User: The target is a DUF6843 domain-containing protein from Sphingobacterium, possibly a single domain of it: MKYLFFISIILFMAGCTSKGEDVIYVLPHGYTGKVIILYGQESGARKAYEGSKRLYNITETGVLKTQFAVDYNYKLFPEVYYDNNGKRIKIPVVADLTEAENSRVVATLATTGKLYGADGNIEFEYSIFYVGTNEQIRRSSEEVAKIDLRHLVKE

The starting nanobody, numbered sequentially along the chain, is: EVQLVESGGGLVQPGGSLRLSCTTSTSFFIFFDLGWYRQAPGKQRELVASITPFSDTKYADSMKGRFTISRDNARNTVFLEMNNLTTEDTAVYYCNANINIGGLGSKNYWGQGTQVTVSS

This is the structural model for those sequences.
Amino acid sequence: MKYLFFISIILFMAGCTSKGEDVIYVLPHGYTGKVIILYGQESGARKAYEGSKRLYNITETGVLKTQFAVDYNYKLFPEVYYDNNGKRIKIPVVADLTEAENSRVVATLATTGKLYGADGNIEFEYSIFYVGTNEQIRRSSEEVAKIDLRHLVKE
Amino acid sequence: EVQLVESGGGLVQPGGSLRLSCTTSTSFFIFFDLGWYRQAPGKQRELVASITPFSDTKYADSMKGRFTISRDNARNTVFLEMNNLTTEDTAVYYCNANINIGGLGSKNYWGQGTQVTVSS
């Protein structure tokens, strides 16, 4: 079942179909590595939109705490840009790293996850993707394996 | 296509140790929540251990302290180290990979399983 449980009652009543929101990620120019979105954070960045699309302005650490809740129905291929002093430079998004030449900078598809507290309840939800060459992405995933997400939420 | 290949099962005496491995060639490995499940004859499949891309681990209560899950993203491999085995640990052990991609939902992949037999 799709994750839109607040909206699903409205959908049945109106006969409408619900779509996830389109997403734009804006990265600091030249950034490579992990991109982590921490959802539902009261101390996080306010919800921002560009038109009807969610706008995520990623920090220089690759981490963004946001007041947005996770949207499990967003479109498969987001738009990803570097911001070079107001000029956006598009980064290609690939479904599979084997689709990209090894030296080309690409963005992966985003995946979502949950971190559970000691009581077994969801503590928070996150998304992660990577930007870089294949080797940079592989190395970044090894660094991600050492990250304490609970620490990132508190910063 | 995602294919998970388990290895490291076999026959071991009580008190012994085994190390299970599960390998895949897919570039999706770095995104997987990875896990080990087991199923003994006549019983339901049960979680043994799981590990996130951030190496956050979870263990079934009965496995705590004896089993250790780990992952090696460079080799696309997840491990289960099993120590102090008893006959109650006899089961087929399955590798699981779970990924949640927006718009596509949750995807689960299973290996074919590897037999662990603990007997004197």

Expert: All structures and binding effects here are computed estimates that only experiments could confirm.

User: Tell me if K58I with G102Q compromises binding.

Expert: It doesn't; it is predicted to strengthen it, and this variant becomes the parent. In CDR3, Gly102 only grazes the target. Gln102 hydrogen-bonds to the target's Tyr74 and Asp71 backbone, packs against Tyr74, Ala110 and Thr112, and pairs backbones with Ala110, although the binder's Gly103 loses its backbone bond to Tyr74. Position 58 in CDR2 has no lasting contact either way, so glutamine is the likelier contributor, but neither mutation is tested alone.

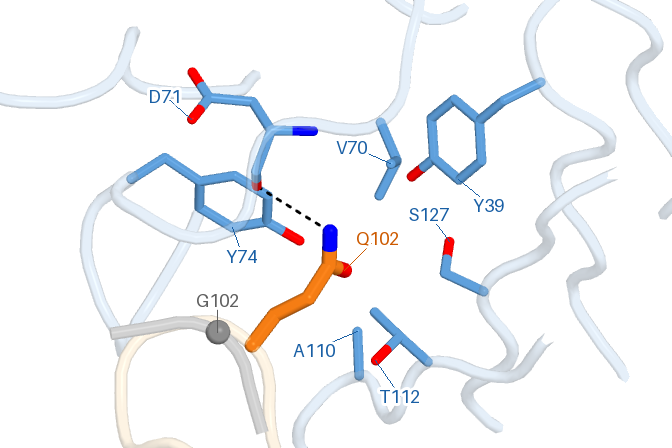
G102Q near the target's Asp71, Tyr74, Ala110 and Thr112, with the old side chain gray, the new one orange and target residues blue. Each close-up shows one of several predicted models, with close polar atoms joined by dashes; only those that persist from model to model count as bonds in the text.

User: How does binding shift, if at all, with I30V?

Expert: It shifts downward in the prediction, so the parent stays. Ile30 in CDR1 rests against the target's Tyr130 and Ser141, while valine, one carbon smaller, keeps only Ser141. The binder's Ser27 also loses its hydrogen bond to the target's Asp96. Reaching the Tyr130 ring may matter here.

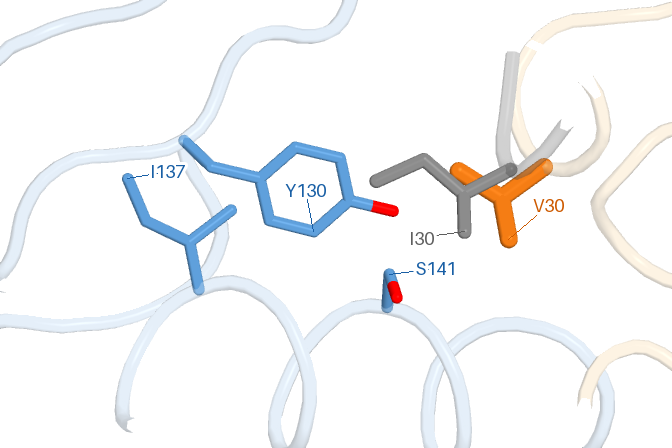
I30V with the target's Tyr130, Ile137 and Ser141.

User: Would S27T outcompete the parent for the target?

Expert: Plausibly not; they look evenly matched in the models, and Ser27 stays. Threonine keeps this CDR1 position's hydroxyl and its hydrogen bond to the target's Asp96. It adds packing against Leu97, to no evident benefit.

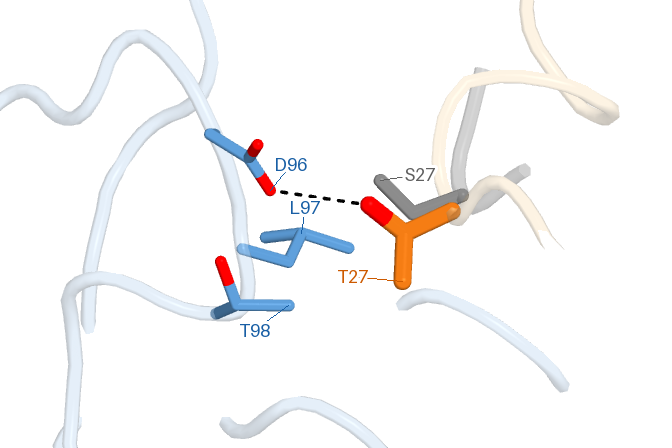
S27T beside the target's Asp96, Leu97 and Thr98.

User: Is F54L predicted to be the better binder?

Expert: No, it is predicted to be far worse and is dropped. Phe54 in CDR2 sits in a hydrophobic patch formed by the target's Ile36, Tyr126, Ile128, Val144, Ile147 and Leu149. Leucine loses Ile128 and Ile147, though that alone may not explain so large a fall.

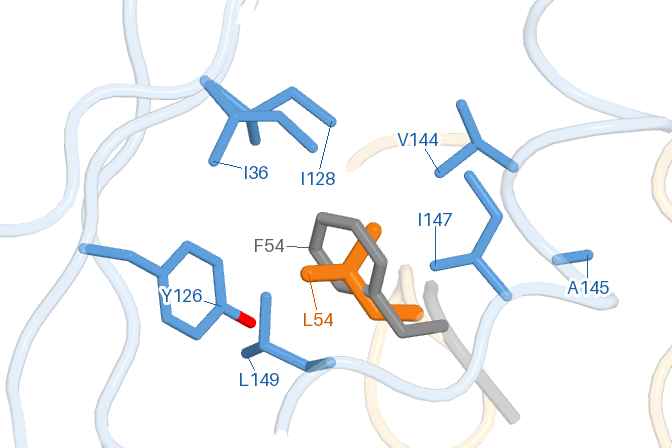
F54L among the target's Ile36, Tyr126, Ile128, Val144, Ile147 and Leu149.

User: If F31Y with T52N were built, would it beat the parent at binding?

Expert: Probably not; they are expected to be even, so neither mutation is kept. Tyr31 in CDR1 meets the same target residues as phenylalanine: Thr108, Thr111 and Tyr130. In CDR2, Asn52 hydrogen-bonds to the target's Tyr126, which threonine only brushes. The binder also shifts position, complicating the comparison.

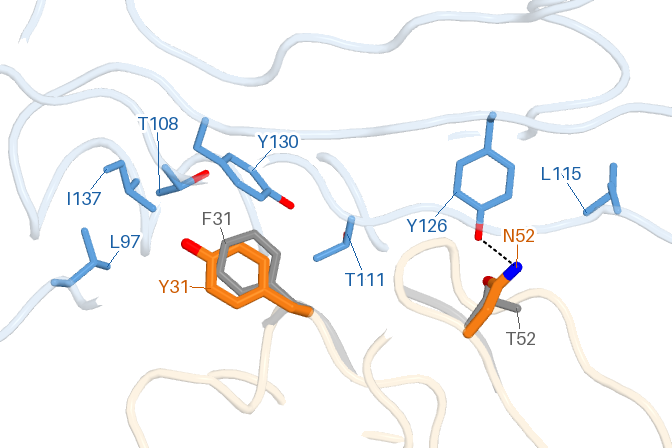
F31Y and T52N near the target's Thr108, Thr111, Tyr126 and Tyr130.

User: Tell me whether I30M compromises binding.

Expert: No, predicted binding is intact but no better, so Ile30 stays. Methionine keeps the target's Tyr130 and Ser141 and also reaches Ile137, consistent with this site suiting a hydrophobic side chain longer than valine. Elsewhere, the binder's Gln102 loses its hydrogen bonds to Asp71 and Tyr74.

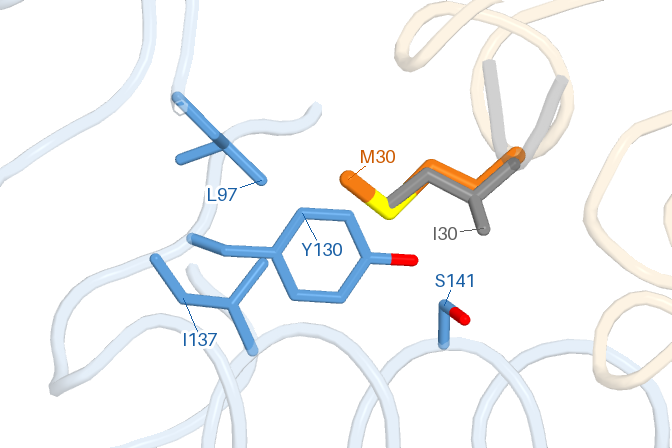
I30M with the target's Tyr130, Ile137 and Ser141.

User: How does binding shift, if at all, with I30E and N100Q together?

Expert: The predicted shift is downward, and both are dropped. Glu30 hydrogen-bonds to the target's Ser141 but loses Tyr130. Gln100 in CDR3 keeps asparagine's backbone bond to the target's Thr112 and adds packing on Tyr72 and Thr112. The binder's Ser55 and Gln102 each lose a hydrogen bond. A charge may suit position 30 poorly, but the two effects can't be separated.

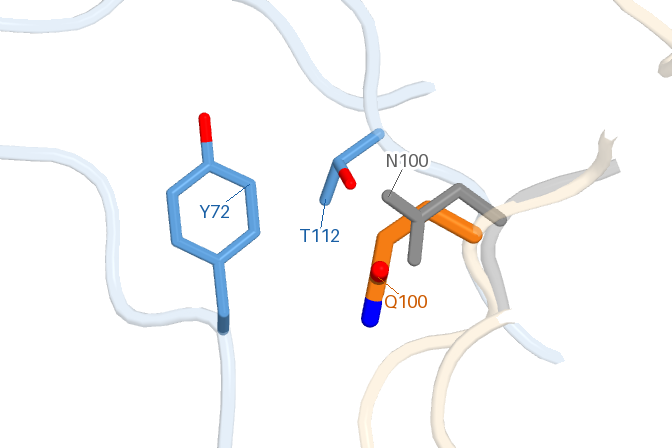
N100Q beside the target's Tyr72 and Thr112.

User: Would T52N with I101L outcompete the parent?

Expert: Plausibly not; the models put them level, and the parent stands. Asn52 only skims the target's Leu115 and Tyr126. In CDR3, Leu101 packs on the target's Leu109 just as isoleucine does. The binder's Gln102 gains contact with Pro78 but gives up Thr112 and two hydrogen bonds.

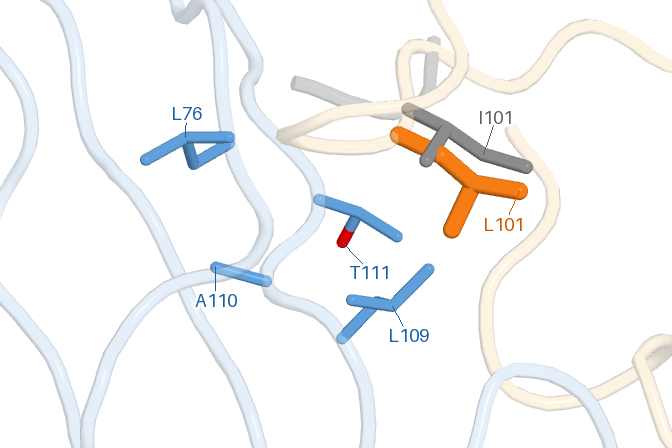
I101L near the target's Leu76, Leu109, Ala110 and Thr111.

User: Is F54I predicted to bind better?

Expert: No, it is predicted to bind worse, so Phe54 remains. Isoleucine holds the target's Tyr126, Ile147 and Leu149 but loses Ile36, Ile128 and Val144. Like leucine, its branched shape may fit this patch awkwardly.

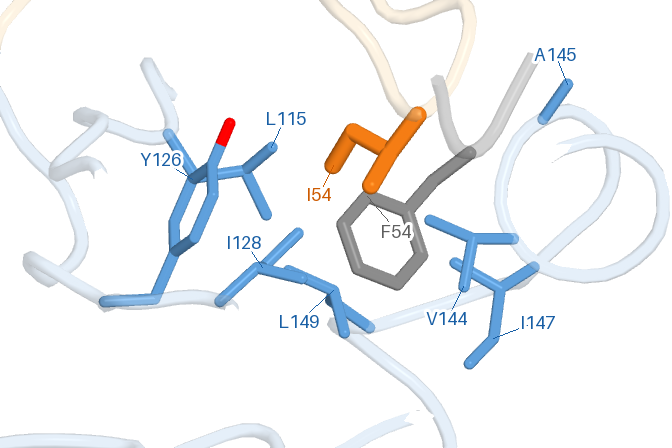
F54I among the target's Tyr126, Ile128, Val144, Ile147 and Leu149.

User: Assuming F28L with T52N were built, would it beat the parent?

Expert: Most likely yes, by the predictions, and it becomes the new parent. The contacts don't explain why. Phe28 in CDR1 grazes the target's Ala95, whereas Leu28 makes no lasting contact. Asn52 again only skims the target's Leu115 and Tyr126, and the binder's Ser27 loses its bond to Asp96. The earlier T52N pairs were neutral, but no variant isolates either mutation.

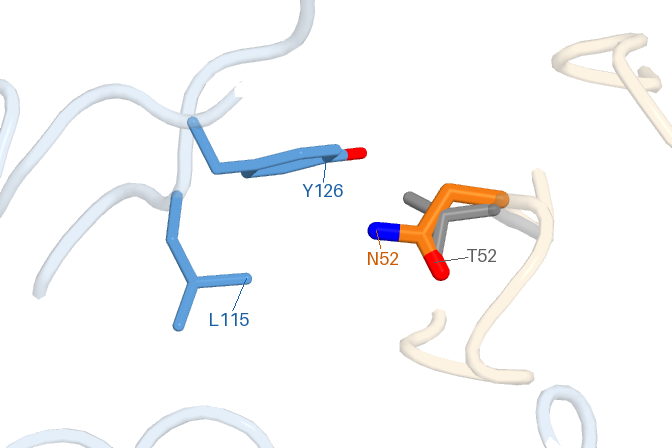
T52N beside the target's Leu115 and Tyr126.

User: Tell me if N52Y with Q102W compromises binding.

Expert: Yes, predicted binding is badly compromised, and both are discarded. Tyr52 packs on the target's Tyr116. Trp102 keeps the backbone bond to the target's Ala110 but trades Asp71, Tyr74 and Thr112 for Phe77, Pro78, Val93 and Phe129. The binder moves, and its Ile30 leaves Tyr130 and Ser141. Either bulky ring, or both, may be forcing a poorer fit.

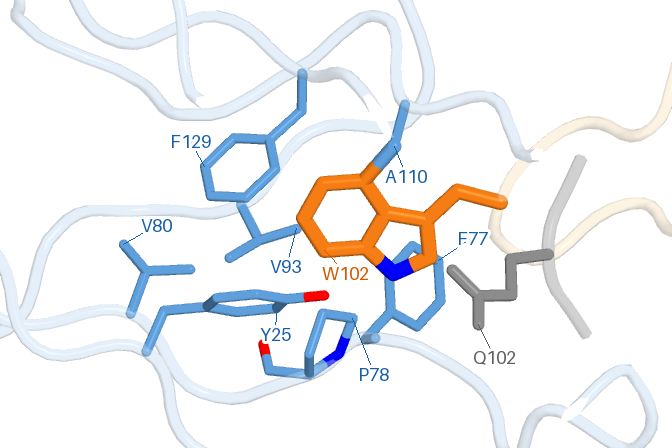
Q102W among the target's Phe77, Pro78, Val93, Ala110 and Phe129.

User: Does binding shift with F32M?

Expert: It isn't predicted to shift, and Phe32 stays. Neither side chain at this CDR1 position makes lasting contact with the target. The binder's Gln102 loses its bond to the Asp71 backbone, without apparent cost.

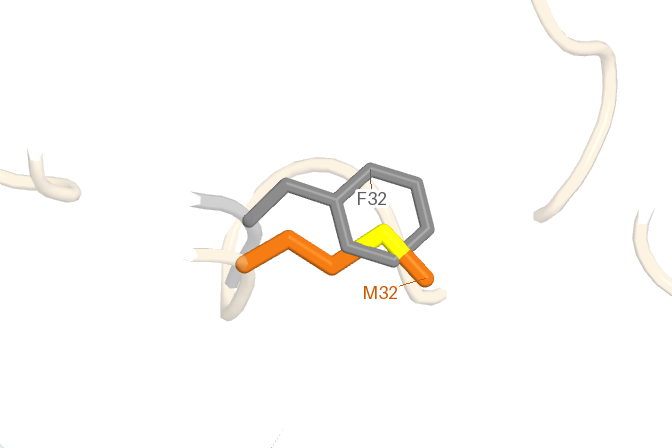
F32M, with no target residue close enough to be drawn.

User: Would N100T with L104D outcompete the parent?

Expert: Plausibly not; they are modelled as evenly matched, so the parent is unchanged. Thr100 adds packing on the target's Tyr72 and keeps the bond to Thr112, which runs through the backbone and so can survive side-chain changes. Asp104 in CDR3 lies against the target's Leu76 as leucine does, suggesting that this contact need not be hydrophobic.

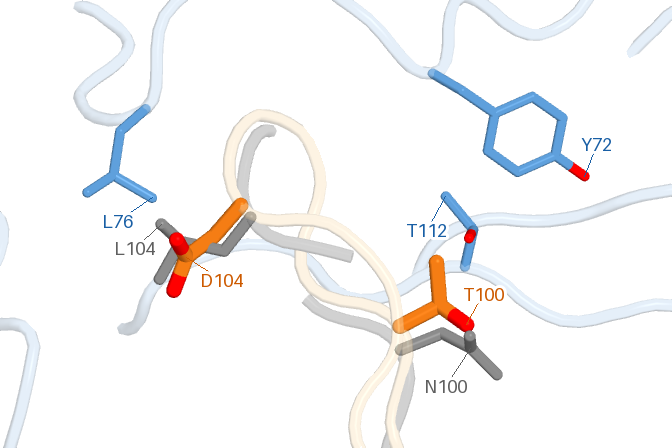
N100T and L104D near the target's Tyr72, Leu76 and Thr112.

User: Is F31L predicted to be the better binder?

Expert: Yes, it is predicted to be better and becomes the parent. Leucine keeps the target's Thr111 and Tyr130 but lets go of Thr108. The binder's Ser27 now packs on the target's Leu97 and hydrogen-bonds to its backbone, and Asn100 gains Tyr72, while Gln102 loses Asp71 and Thr112. A smaller hydrophobic residue may let CDR1 settle more comfortably than either aromatic ring.

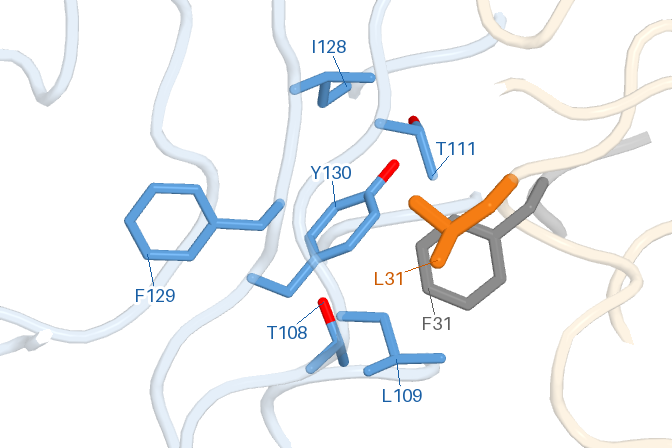
F31L with the target's Thr108, Thr111 and Tyr130.

User: If F54A were built, would it beat the parent at binding?

Expert: Probably not; they are predicted to be even, and Phe54 is retained. Alanine keeps only Leu149 from the target's hydrophobic patch, while the binder's Leu31 gains Leu109 and Asn52 hydrogen-bonds to Tyr126. Those gains might compensate, but the contacts don't really explain why alanine is tolerated when leucine and isoleucine, in an earlier parent, are not. Lost packing alone is evidently not the whole story.

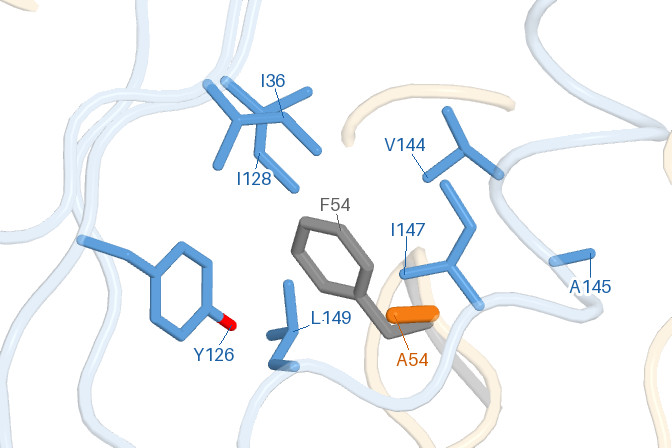
F54A among the target's Ile36, Tyr126, Ile128, Val144, Ile147 and Leu149.

User: Which design is best overall?

Expert: The one carrying F28L, F31L, T52N, K58I and G102Q, which has a confidently modelled interface and is predicted to bind far better than the start: EVQLVESGGGLVQPGGSLRLSCTTSTSLFILFDLGWYRQAPGKQRELVASINPFSDTIYADSMKGRFTISRDNARNTVFLEMNNLTTEDTAVYYCNANINIQGLGSKNYWGQGTQVTVSS

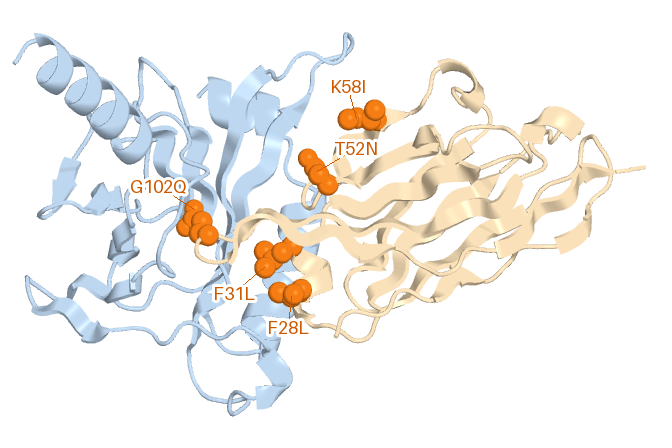
The final complex, with the target pale blue, the binder pale orange and the side chains that differ from the start as orange spheres.

User: What does this target want from a binder?

Expert: In CDR1, the predictions favor hydrophobic contact with the target's Tyr130, from isoleucine or methionine at 30 and leucine rather than an aromatic at 31. Serine or threonine at 27 suits the target's Asp96 and Leu97.

In CDR2, Phe54 covers the target's hydrophobic patch, though alanine does about as well. Alongside it, the binder's Asp56 forms a salt bridge with Arg150, while Ser55 and framework Asn73 bond to the target's backbone; none of these three is varied.

In CDR3, the predictions favor backbone pairing from positions 100 and 102 to the target's Thr112 and Ala110, with a hydrophobic residue at 101 against Leu109. Gln102 changes its polar partners between models, ending with the target's Tyr25 and Ser127.

They disfavor valine at 30, leucine or isoleucine at 54, and the pairs I30E with N100Q and N52Y with Q102W. Extra contacts alone do not reliably improve predicted binding.